# Fitting a minibinder to the surface of RecO

The surface covered by this binder ran from a set of strands, over loops bearing aromatic side chains, to helices that mixed hydrophobic and charged residues. It belonged to the DNA repair protein RecO from Bacteroidota, and the binder was a 74-residue miniprotein that met it with two helices and an N-terminal loop.

Target sequence: MIAVVRCIVLHTVKYGDSGLIIKCLTEDGLRTFFIASYLKNNRNKYPFLSYPLSIAECEYISGLSGKLPKIKSLSLDYVPRSGSFDFRRQAMATFMAECAMRYIREESMSEEIFNFMEQSIHFINESKNLPATYPVRFGFELVSLLGFGIGSQGNSEEPLIFTLDKGFVPGTTQAALNLTDSGFLKEIISSDANSPSETRIPSRSLKNIFQAMLMYFRFHFPETATLKSPEILHLLME

Starting binder: MINQEFLKQLKRQLQMALAQEEEDEDDDDDEDREERRRERRLLRKLIKVLESLADEVDDEDREFRDDDDDRDRR

Predicted structure:
């Protein structure tokens, strides 16, 4: 009847006079919970629910058939490291939450995806410098876990070009990126976030690669609504 | 789907950053003024994007609520 789960908050919506519907990612996949009353003395009992990707321990009542599980209590598990404003990290968190909401399905590899998201949340809050390449690295890693990883069909010694439908291939037909930017993308998805200091990627190349990633998402998730948060991230790429 | 309360908080933070950029302008040389003007332009663009997204999110939230509980056919 009563159960406990760790959850990553993706989205919240007001419901009724004082209720809240919460969509979360848990180790068991996407779940939706109901809070009957999130206000106490006209003040929000859970102000951290307004921020995407808060990690909380959720105690809930496994409800009657056809009703959402009802939250009994929430306790914040992860506190952001920085006390100062960092718009870039907040924009990245918005993008991560939106990707999770749009692309994760209940039948996905839930525990692996949860661990990846948790690790990514720690990274964007704890790293000294958030690499400009991180949105691309995150996006392709996420969809790879969802079964849409970039393939490589050329084991030749020829340079490879990125395509939306076949990944990296030898040749030039249907390329989504030119040869140079295809090489940069391959470096991004193959490297550790802490190593790219030796490979300087021009801003224009990074913009092209980010756009190609968005095209890759649309190509492989054609029935999913278009992401809105990239408008924010795009402006930050200069 | 993007959280509406978060968009409001982010917008407020950007507005505060814009006000600070305007206060710092007077002690700079010409090159620093050009860069600060560019930064103010970026901040204003971001604020407008967040305002537009807030409108779209409100529509999506209405749909999200309807999907969970509504079978009134009368």
């Amino acid at each position: 009847m009563i159960a406990v789960v760790r959850c990553i908050v993706l989205h919240t919506v007001k419901y009724g006079d004082s209720g809240l519907i919460i969509k979360c990612l848990t180790e068991d996949g996407l779940r939706t919970f109901f809070i009957a009353s999130y206000l106490k003395n006209n003040r929000n009992k859970y102000p951290f629910l307004s921020y995407p990707l808060s990690i909380a321990e959720c105690e809930y009542i496994s409800g009657l058939s056809g009703k959402l599980p009802k939250i009994k209590s929430l306790s914040l598990d992860y506190v952001p490291r920085s006390g100062s404003f960092d718009f870039r990290r907040q924009a990245m968190a918005t993008f991560m939450a939106e990707c999770a909401m749009r692309y994760i399905r209940e039948e996905s590899m839930s525990e692996e995806i949860f661990n990846f998201m948790e690790q990514s949340i720690h990274f964007i809050n704890e790293s000294k410098n958030l690499p400009a390449t991180y949105p691309v690295r995150f996006g392709f890693e996420l969809v790879s876990l969802l079964g849409f990883g970039i393939g490589s069909q050329g084991n030749s010694e020829e340079p490879l070009i990125f395509t939306l439908d076949k990944g990296f291939v030898p040749g030039t037909t249907q390329a989504a990126l030119n040869l140079t930017d295809s090489g940069f993308l391959k470096e991004i998805i193959s490297s550790d976030a802490n190593s790219p200091s030796e490979t300087r990627i021009p801003s224009r190349s990074l913009k092209n690669i980010f756009q190609a990633m968005l095209m890759y998402f649309r190509f492989h998730f054609p029935e999913t609504a278009t992401l809105k948060s990239p408008e924010i991230l795009h402006l930050l790429m200069e | 789907m993007i959280n509406q309360e978060f968009l409001k908080q982010l917008k407020r933070q950007l507005q505060m950053a814009l006000a600070q950029e305007e206060e710092d302008e007077d002690d700079d040389d010409d090159e620093d003024r050009e860069e600060r003007r560019r930064e103010r332009r970026l901040l204003r663009k971001l604020i407008k994007v967040l305002e537009s997204l807030a409108d779209e999110v409100d529509d999506e939230d209405r749909e999200f609520r309807d999907d969970d509980d509504d079978r009134d056919r009368r």

Every structure and outcome here was computed, and none was measured in a laboratory.

## 1. Q13→D

With Q13→D, predicted binding deteriorated from the starting design. The glutamine, in the first helix, had rested against target F85. The variant could not be placed reliably, perhaps because a short, charged aspartate suited that aromatic neighbour poorly. Glutamine stayed.

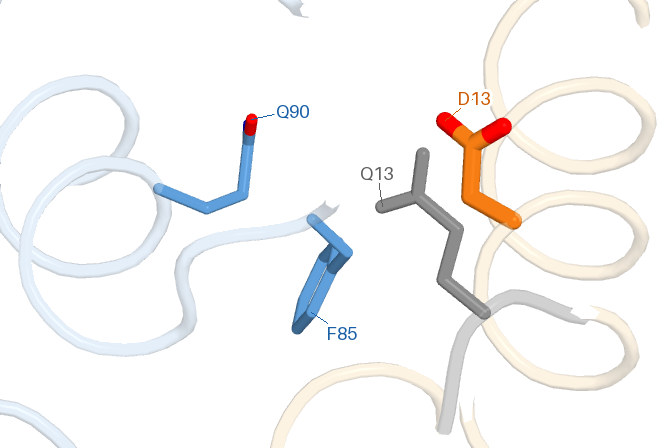
Q13→D near target F85 and Q90, with the old side chain gray, the new one orange and target residues blue. Dashes in these pictures mark polar contacts in a single prediction; the text goes by what most predictions agree on, which may be fewer bonds.

## 2. E5→H

Upon E5→H, the complex was predicted to form less readily. This first-helix glutamate had only grazed target K14 and S50, and histidine gave no dependable structure, so the contacts left the loss unexplained. Histidine was dropped.

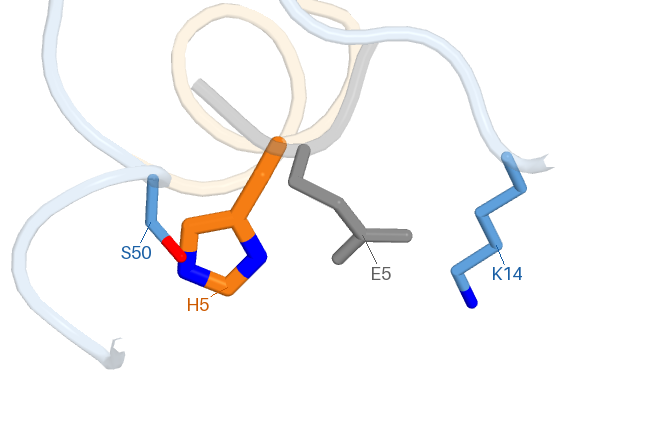
E5→H beside target K14 and S50.

## 3. N3→A

Incorporating N3→A was predicted to reduce affinity sharply. The asparagine, in the N-terminal loop, had hydrogen-bonded to target T12, which alanine's methyl group cannot do. No convincing complex emerged, suggesting that this bond helped anchor the loop. Asparagine remained.

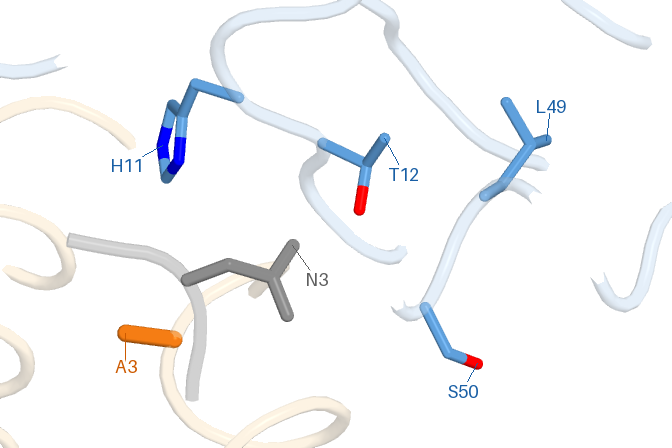
N3→A with target H11, T12, L49 and S50.

## 4. I2→Y

In this model, I2→Y appeared to leave the binder no better or worse at binding. The loop isoleucine had touched target T94, E98, K228 and S229, whereas tyrosine merely brushed target L10, H11 and A97. Other contacts shifted too, and a new hydrogen bond from the backbone of binder M1 to target H11 may have offset the losses. Isoleucine was kept.

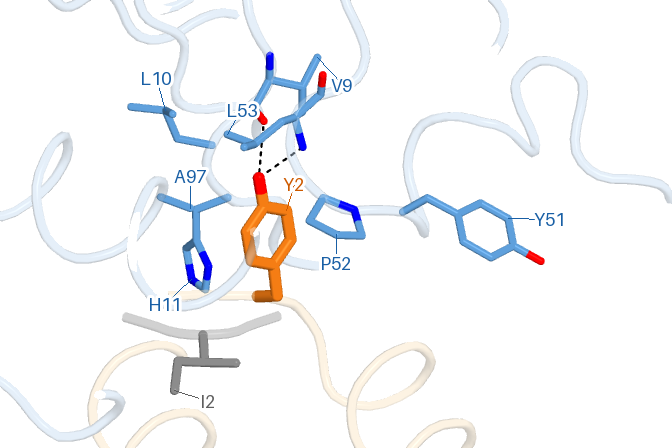
I2→Y near target L10, H11 and A97.

## 5. F6→L

With F6→L, computed binding fell below the best design so far. The first-helix phenylalanine had nestled against target Y51, P52 and Q90. Leucine, which yielded no trustworthy arrangement and was discarded, is also hydrophobic, so the site probably favored a larger or aromatic surface.

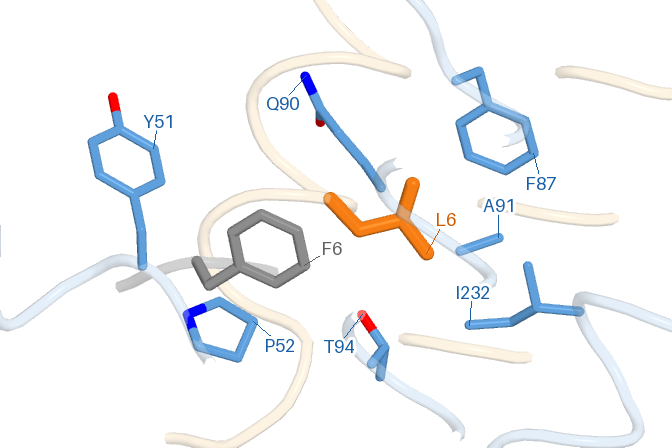
F6→L, laid onto the earlier design's pose, near target Y51, P52 and Q90.

## 6. E5→M

Upon E5→M, the modelled complex formed more readily. Where glutamate had hardly reached target K14 and S50, methionine settled against S50. Given histidine's poorer showing, removing the negative charge seemed insufficient; a flexible, nonpolar chain may simply have fitted better. This became the best design so far.

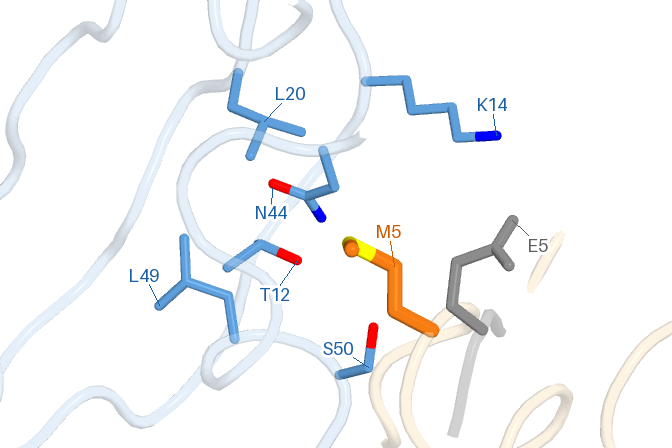
E5→M among target T12, K14, L20, L49 and S50.

## 7. L46→K

Incorporating L46→K lowered the expected affinity. This second-helix leucine had bridged target F87 and L235. Lysine still touched L235 and even hydrogen-bonded to its backbone, but lost F87, while binder F6 slipped off target S50 and Y51. The new bonds apparently did not repay the lost packing, and leucine stayed.

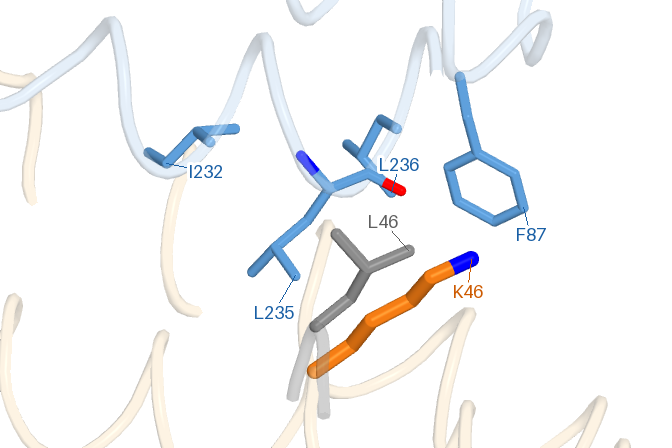
L46→K with target F87, I232, L235 and L236.

## 8. L50→D

In this model, L50→D appeared to leave the binder far worse at binding. One turn further along the second helix, this leucine had lain against target I232. Aspartate gave no credible complex, plausibly because burying a carboxylate against a nonpolar side chain strips away its water without supplying a partner. It was rejected.

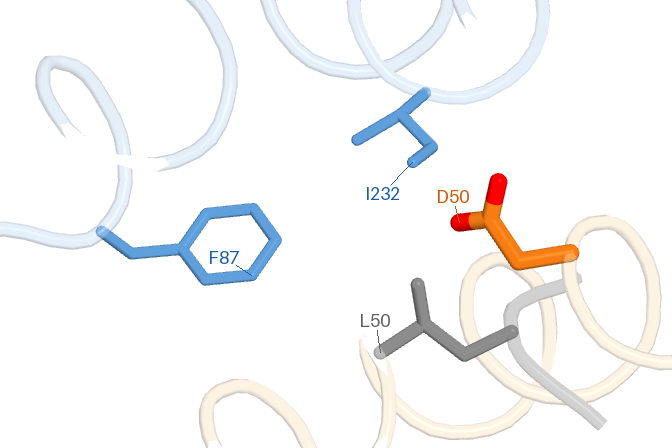
L50→D, laid onto the earlier design's pose, beside target F87 and I232.

## 9. L53→M

With L53→M, predicted binding held steady. Methionine preserved this second-helix position's contacts with target K228 and I232 and added E231, although binder V49 lost touch with target L235. The two hydrophobic side chains seemed interchangeable here, and leucine was retained.

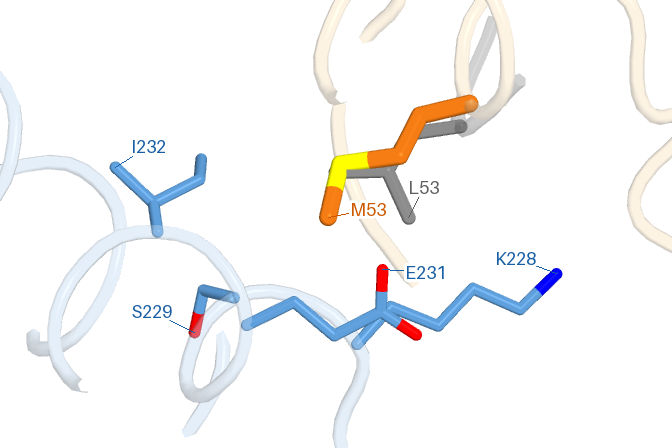
L53→M near target K228, S229, E231 and I232.

## 10. V49→N

Upon V49→N, the complex was expected to form less readily. The second-helix valine had leaned on target E231 and L235, and asparagine traded that packing for a hydrogen bond to the backbone of E231. As at binder position 46, a polar bond seemed a poor substitute. Valine stayed.

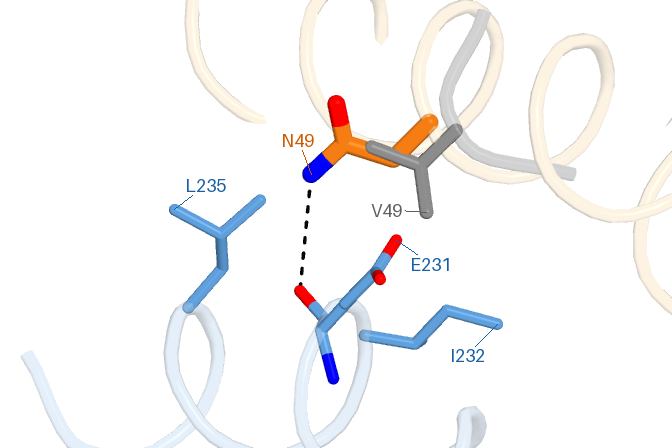
V49→N beside target E231, I232 and L235.

## 11. F6→W

Incorporating F6→W boosted predicted affinity. Phenylalanine had by now been touching target S50, Y51 and P52. Tryptophan kept those, reached target L10 and A97, and hydrogen-bonded to the target backbone at L49 and Y51. Its broader ring and indole NH probably explained the gain, consistent with the decline when the smaller leucine sat here. It was carried forward alongside binder M5.

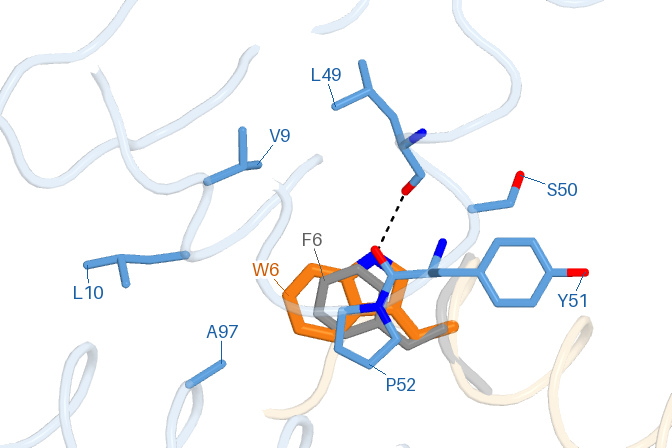
F6→W among target L10, L49, S50, Y51, P52 and A97.

## 12. I2→V

In this model, I2→V seemed to make binding neither better nor worse. Valine touched target E98, K228 and S229 just as isoleucine had, and the backbone of binder M1 gained a hydrogen bond to E98. With tyrosine also tolerated, the position looked permissive. Isoleucine remained.

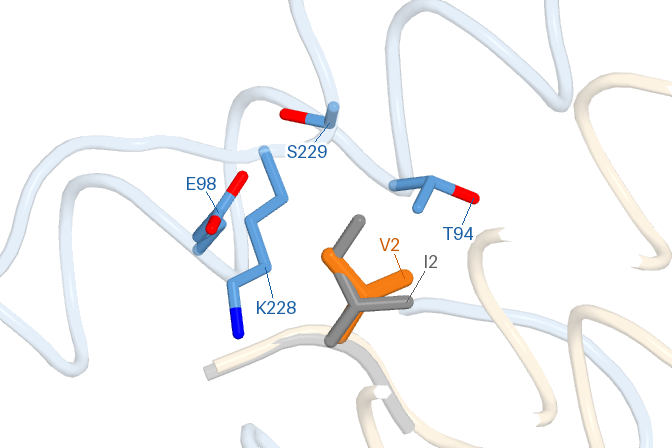
I2→V with target T94, E98, K228 and S229.

## 13. L14→F

With L14→F, computed binding weakened relative to the best design so far. Both side chains met target F87 from the first helix, but binder L10 now lost target F85, and binder L46 lost F87. Despite some gains elsewhere, the bulkier ring may have disturbed its neighbours' fit. Leucine was kept.

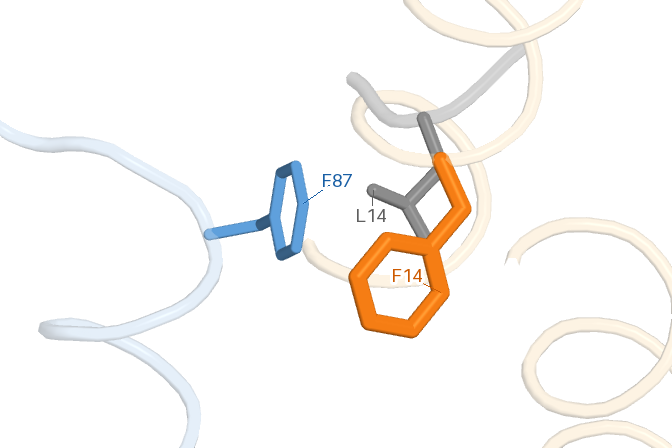
L14→F beside target F87.

## 14. M1→H

Upon M1→H, the modelled complex formed about as readily as before. At the tip of the loop, histidine kept methionine's contacts with target H11 and M101 and added a hydrogen bond to R102. Competition from water may have made that bond worth little. Methionine stayed.

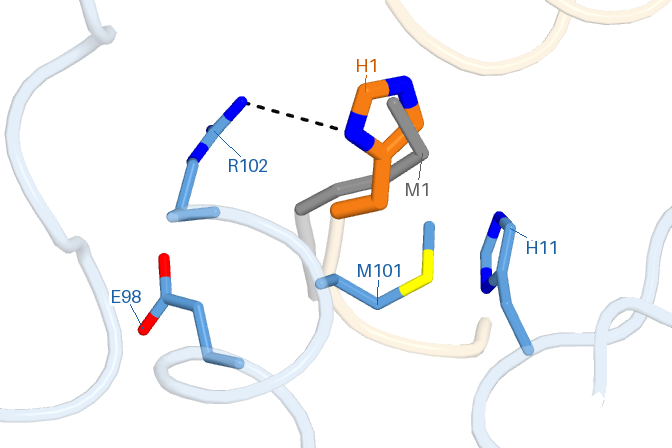
M1→H near target H11, E98, M101 and R102.

## 15. N3→S

Incorporating N3→S raised the expected affinity. Asparagine had touched target H11 and hydrogen-bonded to both the side chain and backbone of T12. Serine kept a bond to T12, sat snugly against it, and bonded to H11 through its own backbone. Binder M5 now reached target T12 and L20, and binder W6 reached target V9. Serine may have let the region draw closer while supplying the polar group that alanine lacked. The replacement was adopted.

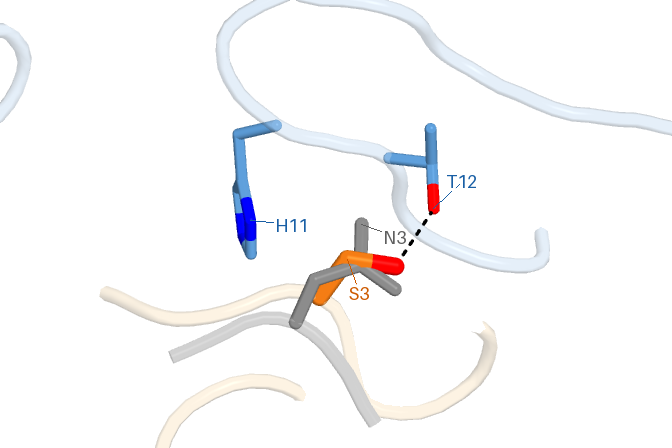
N3→S with target H11 and T12.

## 16. D68→V

In this model, D68→V appeared to leave binding much the same. Far along the second helix, aspartate had touched target Y15, and valine added target I21 and L68. Binder R65 and D69 also engaged Y15. The contacts did not explain why these additions brought no benefit, and aspartate was retained.

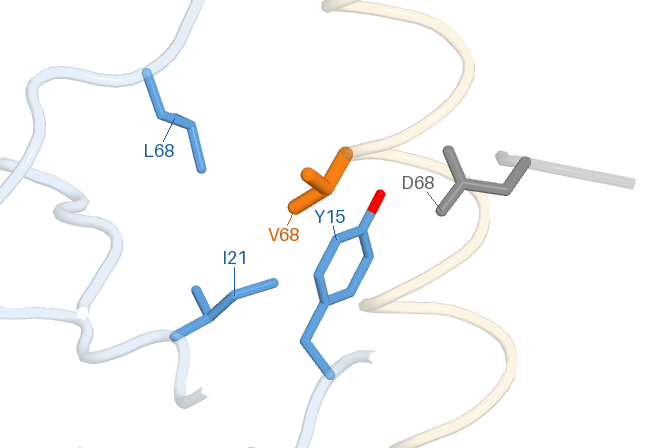
D68→V, with the old binder laid onto the new pose, near target Y15, I21 and L68.

## 17. F64→Y

With F64→Y, predicted binding stayed level with the best design so far. The second-helix phenylalanine had contacted target V13 and K23, while tyrosine kept only V13, suggesting that the K23 contact mattered little. Tyrosine was not carried forward.

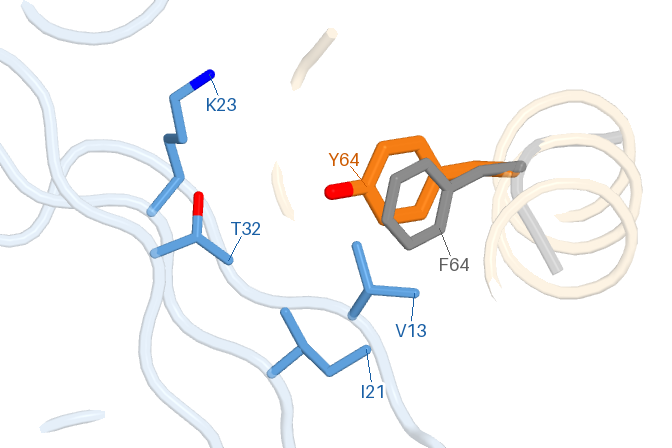
F64→Y among target V13, I21, K23 and T32.

## What RecO asked of a binder

The best design overall was design 15, carrying N3→S + E5→M + F6→W. It was predicted to bind far better than the start, with a confidently modelled interface.

Final binder: MISQMWLKQLKRQLQMALAQEEEDEDDDDDEDREERRRERRLLRKLIKVLESLADEVDDEDREFRDDDDDRDRR

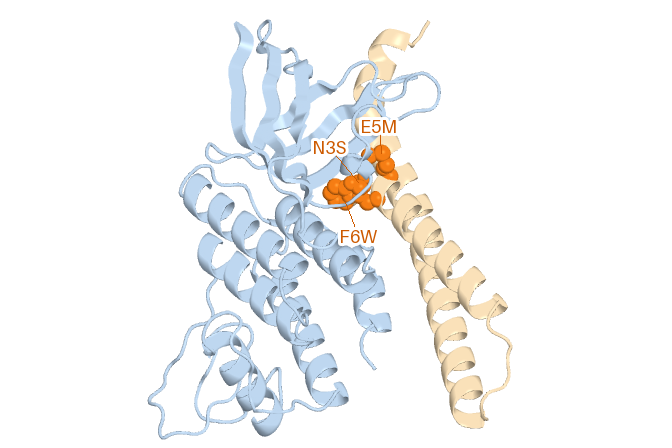
The whole final complex, with the target pale blue, the binder pale orange and the side chains of N3→S + E5→M + F6→W as orange spheres.

Near the binder's N-terminus, the predictions favored a small hydrogen-bonding side chain at position 3, facing target T12; a flexible hydrophobic one at position 5, against target L20 and S50; and a large aromatic at position 6, able to bond to the target backbone at L49 and Y51.

Further along, they favored keeping binder Q13 beside target F85, and aliphatic residues at binder positions 14, 46, 49 and 50 over the patch formed by target F87, I232 and L235. Binder positions 1, 2, 53, 64 and 68 tolerated the replacements tried without benefiting.

The predictions argued against alanine at binder position 3, histidine at 5, leucine at 6, aspartate at 13 and a bulky ring at 14. They also disfavored charged or polar side chains at 46, 49 and 50, even when those offered a new hydrogen bond.